Substitutions in a minibinder for a UspA domain-containing protein

The target is a UspA domain-containing protein, possibly a single domain of it. The binder is a 64-residue minibinder.

Target sequence: MSETERDPALPPLPPATDQPRIFLAVVDESAEMNLALYYACLRARRTGGRVALLQVIEPGEFQHWMSVGNLMRDEARQEAEKRLQRWAGEVQKLTNQMPILYLRDGNRRDELLALLDEDPSISILVLAASTSGSGPGPLVSALTGKFLSRLRVPLTLVPDNLTEEELASIT
Starting binder sequence: MSKKILRRYSDGELQFKIMFKANKKDWIKRGKEKGMSDEEIKEMLKKKRIKWRLAFILYGLARA

The predicted pose of the binder on its target:
């Protein structure tokens, strides 16, 4: 007969999701990028997830004169597509799944943040961090500093002084 | 049509282009190892091109 407490049942836990995790790596020409990609592949394999690759073609690689810039832009895109093709092959070998591919033009940081905002299926960002002397790199510096509030997913930093063997032991 | 839908369609086209190229040499090699003629390989590639392009476009559009 006590009405002293109306105790609504605790809401049920949300159901588990079967959506695969998507681990995003950013393709560039740095030596340490190999480690970030390797880690992303190991995590995707362990979780049943997928790897996504983003490559951004920055304008500083082009001449901005009309005719010369167009030819150099076409060549830069062809090289970027070849690079994506090579890394996609490596991901496919390592994970037995085809990666998801993104190619963008613009500022690398801005295009990365835009992609994360536009595609909420991306679960985690994986970047390599340089451990040699001059800081971890401009993208890592920006995302752990001024632009941290814009980051909508967890960030994993893979230091470039780790070996593939060490990474495999902890994934 | 939203800007988001158009971008996902374009991403699907990129995915198809790159992944088809990445696998094409291997499909030709395996076809030759199985004794397929050049014409049979050409027809196989034509069918894969259509099927793969459609699959990647649909995958891109379906991703949330």
């Amino acid at each position: 007969m006590s009405e002293t407490e109306r105790d609504p049942a605790l809401p049920p836990l949300p159901p588990a999701t079967d959506q695969p995790r998507i681990f995003l790596a950013v393709v560039d020409e740095s030596a340490e990028m190999n480690l970030a990609l390797y880690y992303a592949c190991l995590r995707a394999r362990r979780t049943g997830g997928r790897v996504a690759l983003l490559q951004v073609i920055e304008p500083g690689e082009f001449q901005h004169w009309m005719s010369v810039g167009n030819l150099m832009r076409d060549e830069a895109r062809q090289e970027a597509e070849k690079r994506l093709q090579r890394w996609a092959g490596e991901v496919q070998k390592l994970t037995n799944q085809m990666p998801i591919l993104y190619l963008r033009d613009g500022n690398r940081r801005d295009e990365l943040l835009a992609l994360l905002d536009e595609d909420p299926s991306i679960s985690i960002l994986v970047l390599a961090a340089s451990t040699s002397g001059s800081g971890p790199g401009p993208l890592v510096s920006a995302l752990t500093g001024k632009f941290l509030s814009r980051l909508r997913v967890p960030l994993t930093l893979v230091p470039d002084n780790l070996t593939e063997e060490e990474l495999a032991s902890i994934t | 049509m939203s800007k988001k839908i158009l971008r996902r369609y374009s991403d699907g086209e990129l995915q198809f282009k790159i992944m088809f190229k990445a696998n094409k040499k291997d499909w030709i090699k395996r076809g030759k190892e199985k004794g397929m003629s050049d014409e049979e390989i050409k027809e196989m590639l034509k069918k894969k091109r259509i099927k793969w392009r459609l699959a990647f476009i649909l995958y891109g559009l379906a991703r949330a």

Which part of the target does the binder face? A strand, I100 to R104, offers greasy side chains and ends in a positive charge. Beside it lie M98 and P99, a helix running from R77 to Q92, a proline-rich loop from D7 to P14, and the acidic pair E118 and D119. The binder lays helix 1 and helix 2 over this surface, and its R63 follows in the closing loop. Structures and binding outcomes alike are computed, the outcomes from scores of predicted interfaces; none is a measurement.

1. In helix 1 of the binder, A22 makes slight contact with the target's Q85, and N23 with its Q92. True or false: the A22S + N23S mutant would outperform the starting design in binding the target?
Prediction: False, it would underperform by a wide margin, so the starting design remains the running best. The model finds no reliable placement for either serine, so the contacts cannot explain the drop or divide the blame.

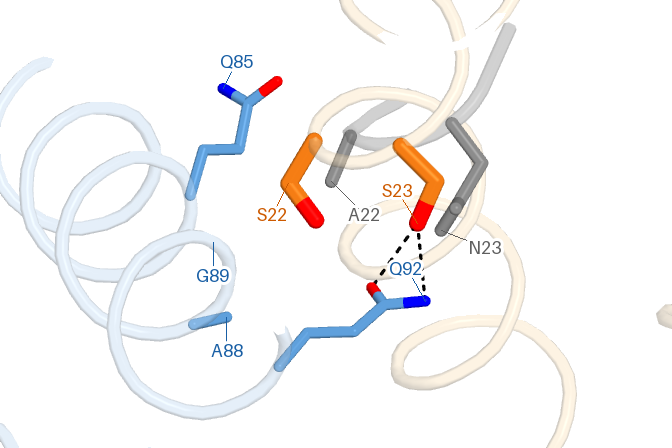
Close-up of A22S and N23S, with old side chains gray, new ones orange, and the target's Q85, A88, G89 and Q92 blue. Here and below, any dashes link polar atoms that lie close in one sampled model; a bond that most other predictions lack is treated as absent in the text.

2. A22 again starts with its slight touch on Q85, while K48, in helix 2, has no lasting contact with the target. Good or bad for binding: A22V + K48R?
Prediction: Good, by a large margin, and this mutant becomes the running best. V22 now rests against Q85 and G89, and R48 against P8 and A9. The binder's W52 also gains contacts with P8, P11 and P12. Added side-chain bulk probably helps, but the two substitutions are not separated.

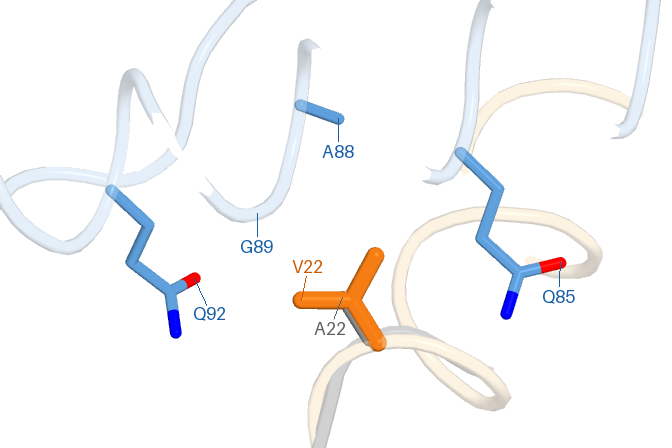
Close-up of A22V, the old binder laid onto the new pose, with the target's Q85, A88, G89 and Q92.

3. L14, in helix 1, nestles against the target's L101, Y102 and L103; K51, in helix 2, grazes A9 and L10. Does L14A + K51E compromise recognition of the target?
Prediction: Yes, recognition is badly compromised, and the running best stays. Neither new residue has a dependable modelled position. Alanine offers much less greasy surface than leucine, a plausible part of the loss, though the charge reversal at 51 could also contribute.

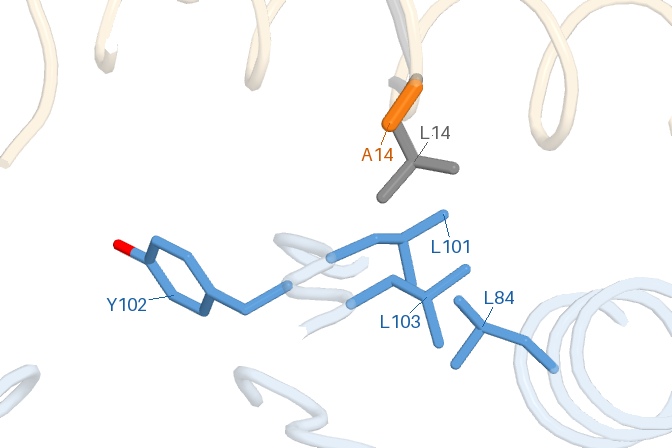
Close-up of L14A, the mutant laid onto the earlier design's pose, with the target's L84, L101, Y102 and L103.

4. Y59, in helix 2, sits against L13 and P14 of the target's loop. True or false: Y59W would boost the binder's affinity for the target?
Prediction: True, affinity goes up, and Y59W joins the running best. W59 keeps L13, leaves P14 and reaches I100 in the strand. Nearby, W52 loses its contacts with P8 and P12, and A55 loses P11. Tryptophan's larger aromatic surface may be worth more than those losses.

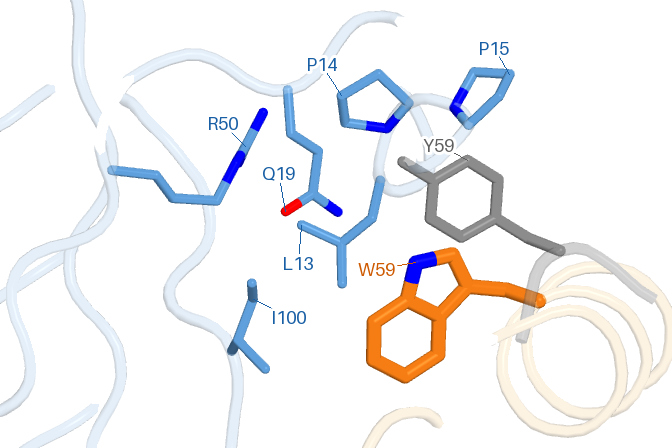
Close-up of Y59W, with the target's L13, P14, P15, Q19, R50 and I100.

5. R7, in helix 1, forms a salt bridge with the target's E118 and lies along R104, despite the matching charge there. True or false: the R7P mutant would outperform the running best in binding the target?
Prediction: False, it would underperform, and R7 is kept. The pose shifts, P7 makes only a hydrogen bond from its own backbone to R77, and the binder's D11 loses its salt bridge with R104. Proline carries no charge to pair with E118, which likely contributes.

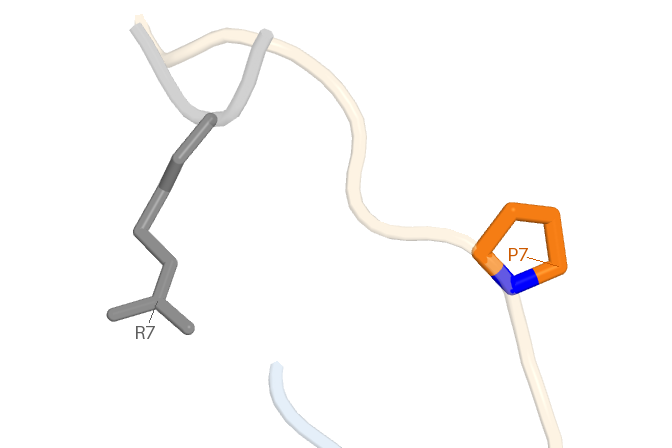
Close-up of R7P, the old binder laid onto the new pose, with no target residue close enough to be drawn.

6. L14 covers L101, Y102 and L103, while W52 in helix 2 leans on M98. Good or bad for binding: L14M + W52M?
Prediction: Bad, and the running best is unchanged. M14 keeps L101 and Y102 but gives up L103; M52 still meets M98. Elsewhere, Q15 loses a hydrogen bond to the backbone of P99, and F56 loses L13, while I18 gains L84. Loss of tryptophan's broad aromatic surface may matter, but the pair cannot be untangled.

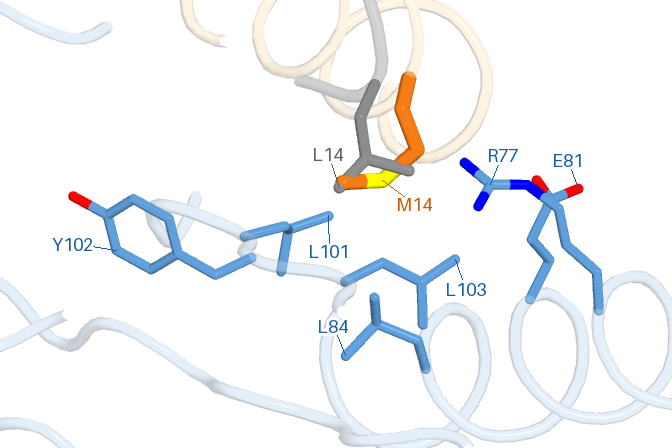
Close-up of L14M, with the target's R77, E81, L84, L101, Y102 and L103.

7. D11, in helix 1, holds a salt bridge with the target's R104. Does D11W compromise recognition of the target?
Prediction: Yes, recognition is compromised, and D11 stays. W11 settles against I100 and Y102 and hydrogen-bonds to the backbone of L101, so it does not lack contacts. However, it cannot replace the negative charge that paired with R104, a likely reason for the loss.

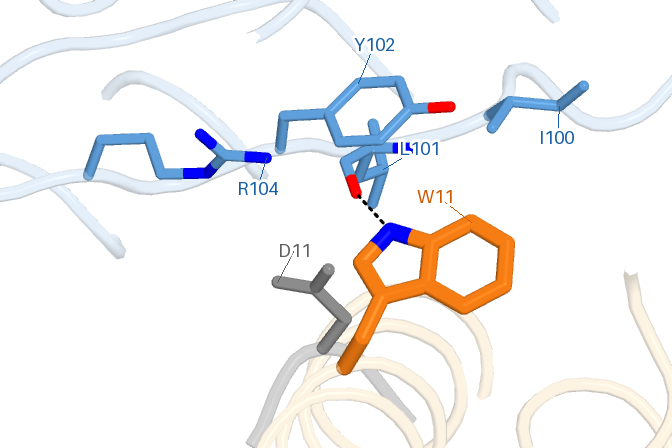
Close-up of D11W, with the target's I100, L101, Y102 and R104.

8. R63, in the closing loop, hydrogen-bonds to Y102 and forms a salt bridge with D119. True or false: R63T would boost the binder's affinity for the target?
Prediction: False; affinity goes down sharply, and the running best keeps R63. T63 rests against P15 instead, the pose shifts, and R7 and D11 both lose contacts with R104. Threonine is short and uncharged, so it cannot restore the salt bridge to D119; that probably weighs heavily.

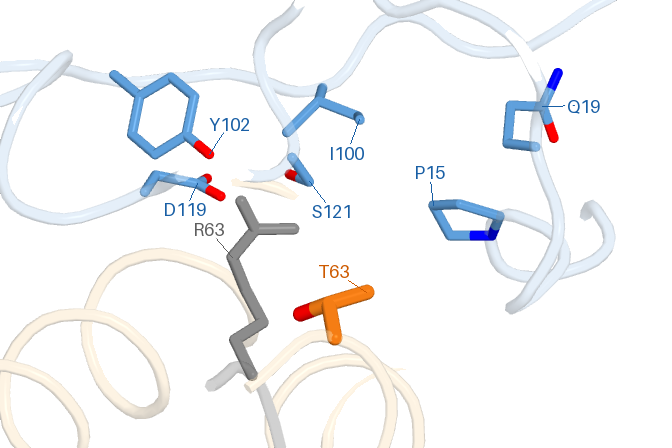
Close-up of R63T, with the target's P15, Q19, I100, Y102, D119 and S121.

9. S10 has no stable contact with the target, while its helix 1 neighbor L14 covers L101, Y102 and L103. True or false: the S10N + L14I mutant would outperform the running best in binding the target?
Prediction: False, the two would roughly tie, and the running best stays. N10 still finds no partner and I14 keeps only L103, but D11 gains Y102 and I18 gains L84. Isoleucine is as greasy as leucine and similar in size, which may soften the change.

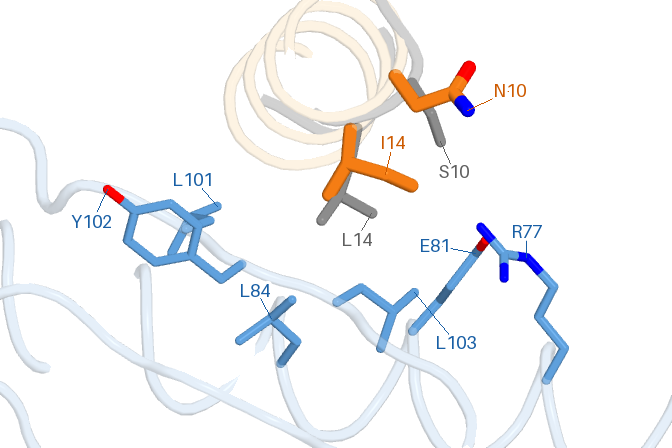
Close-up of S10N and L14I, with the target's R77, E81, L84, L101, Y102 and L103.

10. Q15, in helix 1, lies along L13, I100 and L101 and hydrogen-bonds to the backbone of P99 and L101; W59 touches L13 and I100. Good or bad for binding: Q15N + W59F?
Prediction: Bad, by a wide margin, so neither substitution is kept. N15 retains only the hydrogen bond to L101's backbone, F59 has no lasting contact, and the pose shifts, costing R7 and D11 their salt bridges. Both new side chains are smaller, which may leave the surface poorly covered.

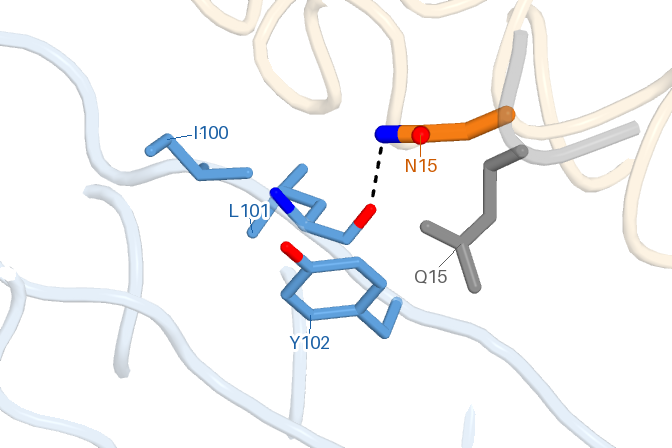
Close-up of Q15N, the old binder laid onto the new pose, with the target's I100, L101 and Y102.

11. A64, the binder's last residue, has no lasting contact with the target. Does A64K compromise recognition of the target?
Prediction: No, recognition is essentially unaffected, and A64 stays in the running best. K64 only brushes P120, a neutral partner that gives its charge nothing to pair with, which fits the lack of change.

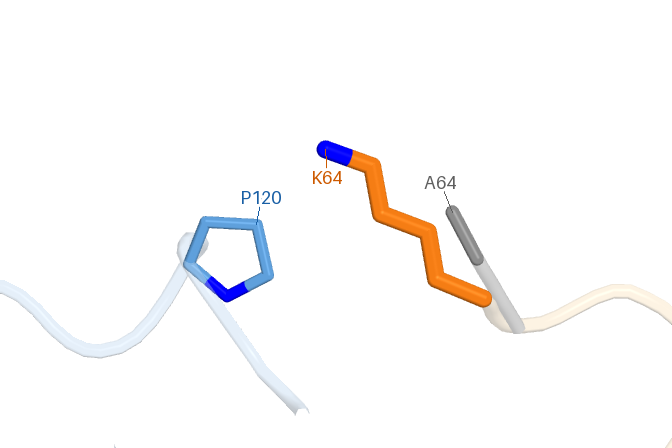
Close-up of A64K, with the target's P120.

12. V22 rests against the target's Q85 and G89. True or false: V22L would boost the binder's affinity for the target?
Prediction: False; affinity goes down, and valine remains. L22 lies against A88 and G89, no longer Q85. Around it, I18 trades E81 for L84 and M19 loses L101, while D11 and L14 gain contacts. The larger side chain may fit this spot less well.

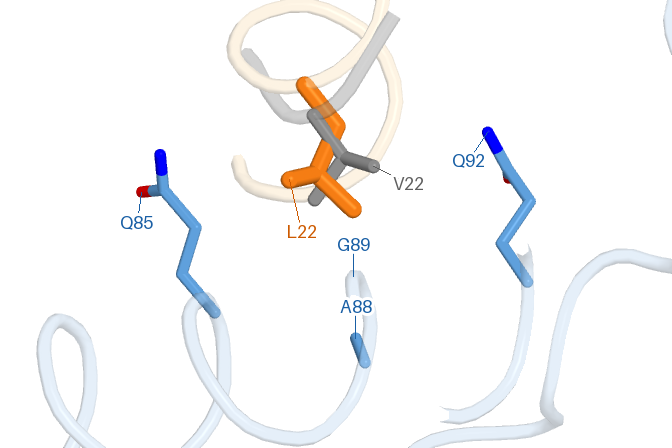
Close-up of V22L, with the target's Q85, A88, G89 and Q92.

13. Q15 again spans L13, I100 and L101 with its hydrogen bonds to the backbone of P99 and L101, and W59 meets L13 and I100. True or false: the Q15L + W59I mutant would outperform the running best in binding the target?
Prediction: False, it would underperform badly, and the running best stands. Neither new side chain can be placed with confidence. Leucine's side chain cannot form hydrogen bonds and isoleucine is not aromatic; either loss could matter.

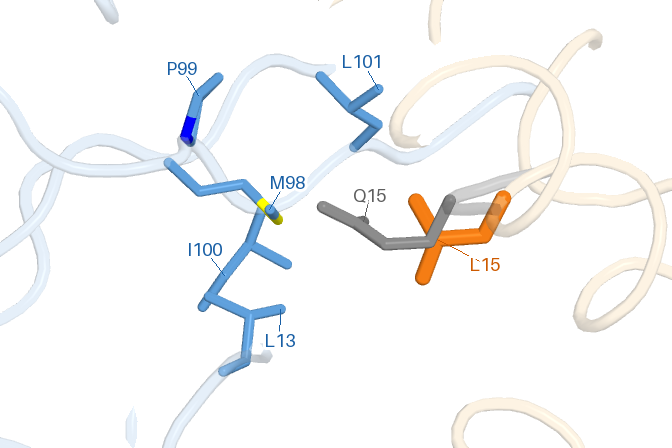
Close-up of Q15L, the mutant laid onto the earlier design's pose, with the target's L13, M98, P99, I100 and L101.

14. F56, in helix 2, presses against L13 and M98; R63 holds Y102 and D119. Good or bad for binding: F56Y + R63Y?
Prediction: Bad, by a large margin, and both original residues stay. Y56 has only a faint contact with M98, and Y63 another with P14. Losing arginine's positive charge opposite D119 is a likely contributor, with the share due to F56Y unresolved.

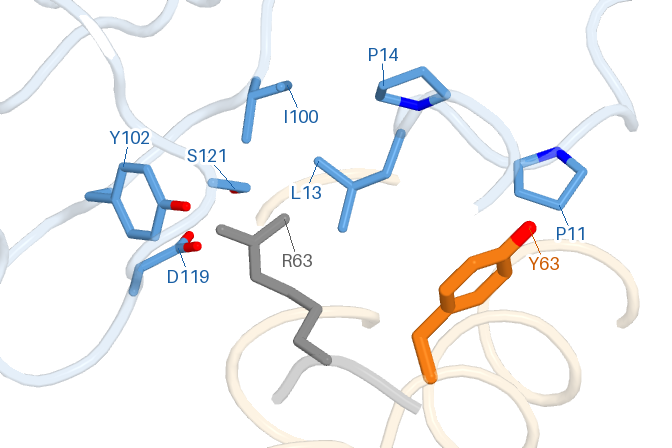
Close-up of R63Y, with the target's P11, L13, P14, I100, Y102, D119 and S121.

15. R30, in helix 1, has no lasting contact with the target, whereas R63 pairs with D119 and hydrogen-bonds to Y102. Does R30Q + R63T compromise recognition of the target?
Prediction: Yes, recognition is severely compromised, and the running best is retained. Q30 and T63 both lack lasting contacts, the pose shifts, and R7 loses E118 and R104. R63T alone also gives a large loss, so the missing charge at 63 probably accounts for much of this one.

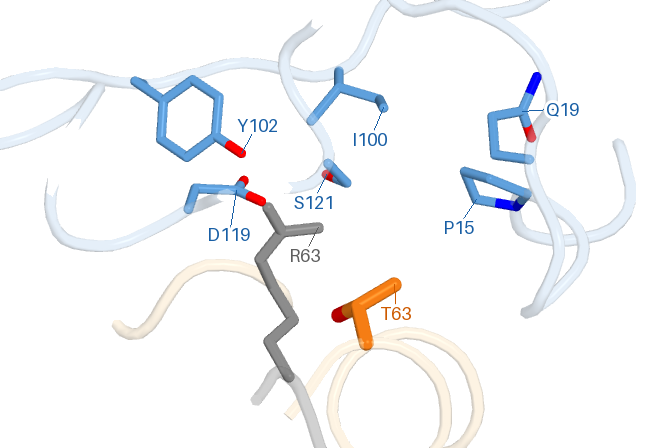
Close-up of R63T, with the target's P15, Q19, I100, Y102, D119 and S121.

16. F56 presses against L13 and M98. True or false: F56L would boost the binder's affinity for the target?
Prediction: False; affinity stays about level, and F56 remains in the running best. L56 keeps L13 and exchanges M98 for P12. Another greasy side chain apparently serves here without an aromatic ring.

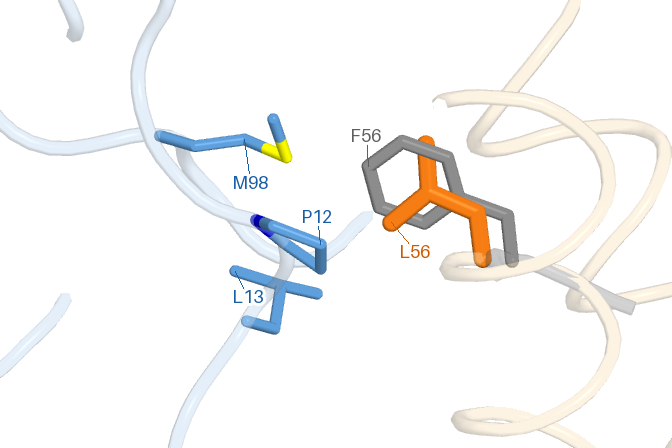
Close-up of F56L, with the target's P12, L13 and M98.

17. V22 lies against Q85 and G89. True or false: the V22N mutant would outperform the running best in binding the target?
Prediction: False, it would underperform by a wide margin, and V22 is kept. N22 gains a hydrogen bond to Q85 but loses the contact with G89, and W59 loses L13. A polar side chain probably suits this patch less well than a compact greasy one.

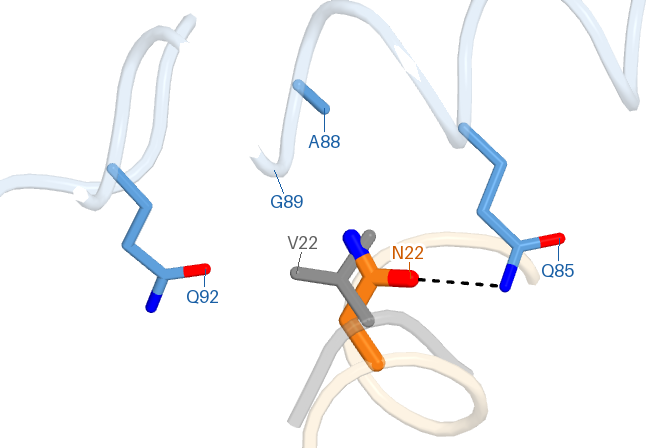
Close-up of V22N, with the target's Q85, A88, G89 and Q92.

The overall best is the starting design with A22V + K48R + Y59W, predicted to bind far better than the start.

Final binder sequence: MSKKILRRYSDGELQFKIMFKVNKKDWIKRGKEKGMSDEEIKEMLKKRRIKWRLAFILWGLARA

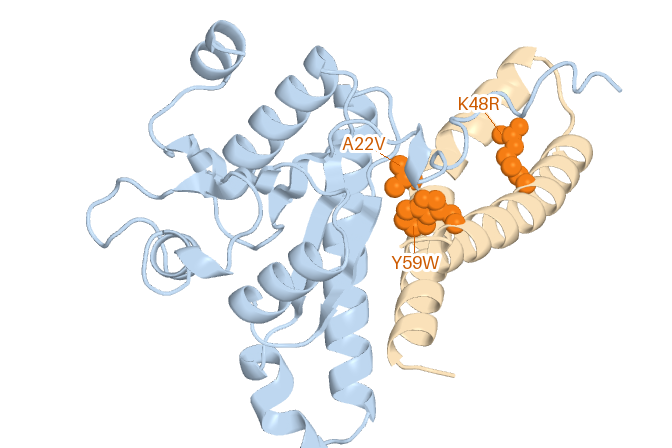
The whole final complex, target pale blue and binder pale orange, with side chains that differ from the start shown as orange spheres.

What does this target want from a binder? The predictions favor greasy contact along the strand, framed by well-placed charges. At 63 they favor arginine, facing Y102 and D119; every mutant without it falls far behind. At 7 and 11 they favor a positive and a negative residue, paired with E118 and R104.

At 22, facing Q85 and G89, valine is preferred to leucine, and asparagine fares worse still. Valine's gain over alanine arrived with K48R, so its own share is unknown. At 59, tryptophan against L13 and I100 is favored over tyrosine. Changes at 15 and 59 came together, so glutamine's role in reaching the strand's backbone is likely but not isolated.

Position 14 seems to want a greasy side chain of leucine's size, though it was never changed alone. Position 56 accepts phenylalanine or leucine. The modelled salt bridges from K17 to E81 and K51 to D7 look worth keeping, but neither is tested alone. What to avoid: removing the charges at 7, 11 or 63, placing a polar residue at 22, and expecting much from position 64.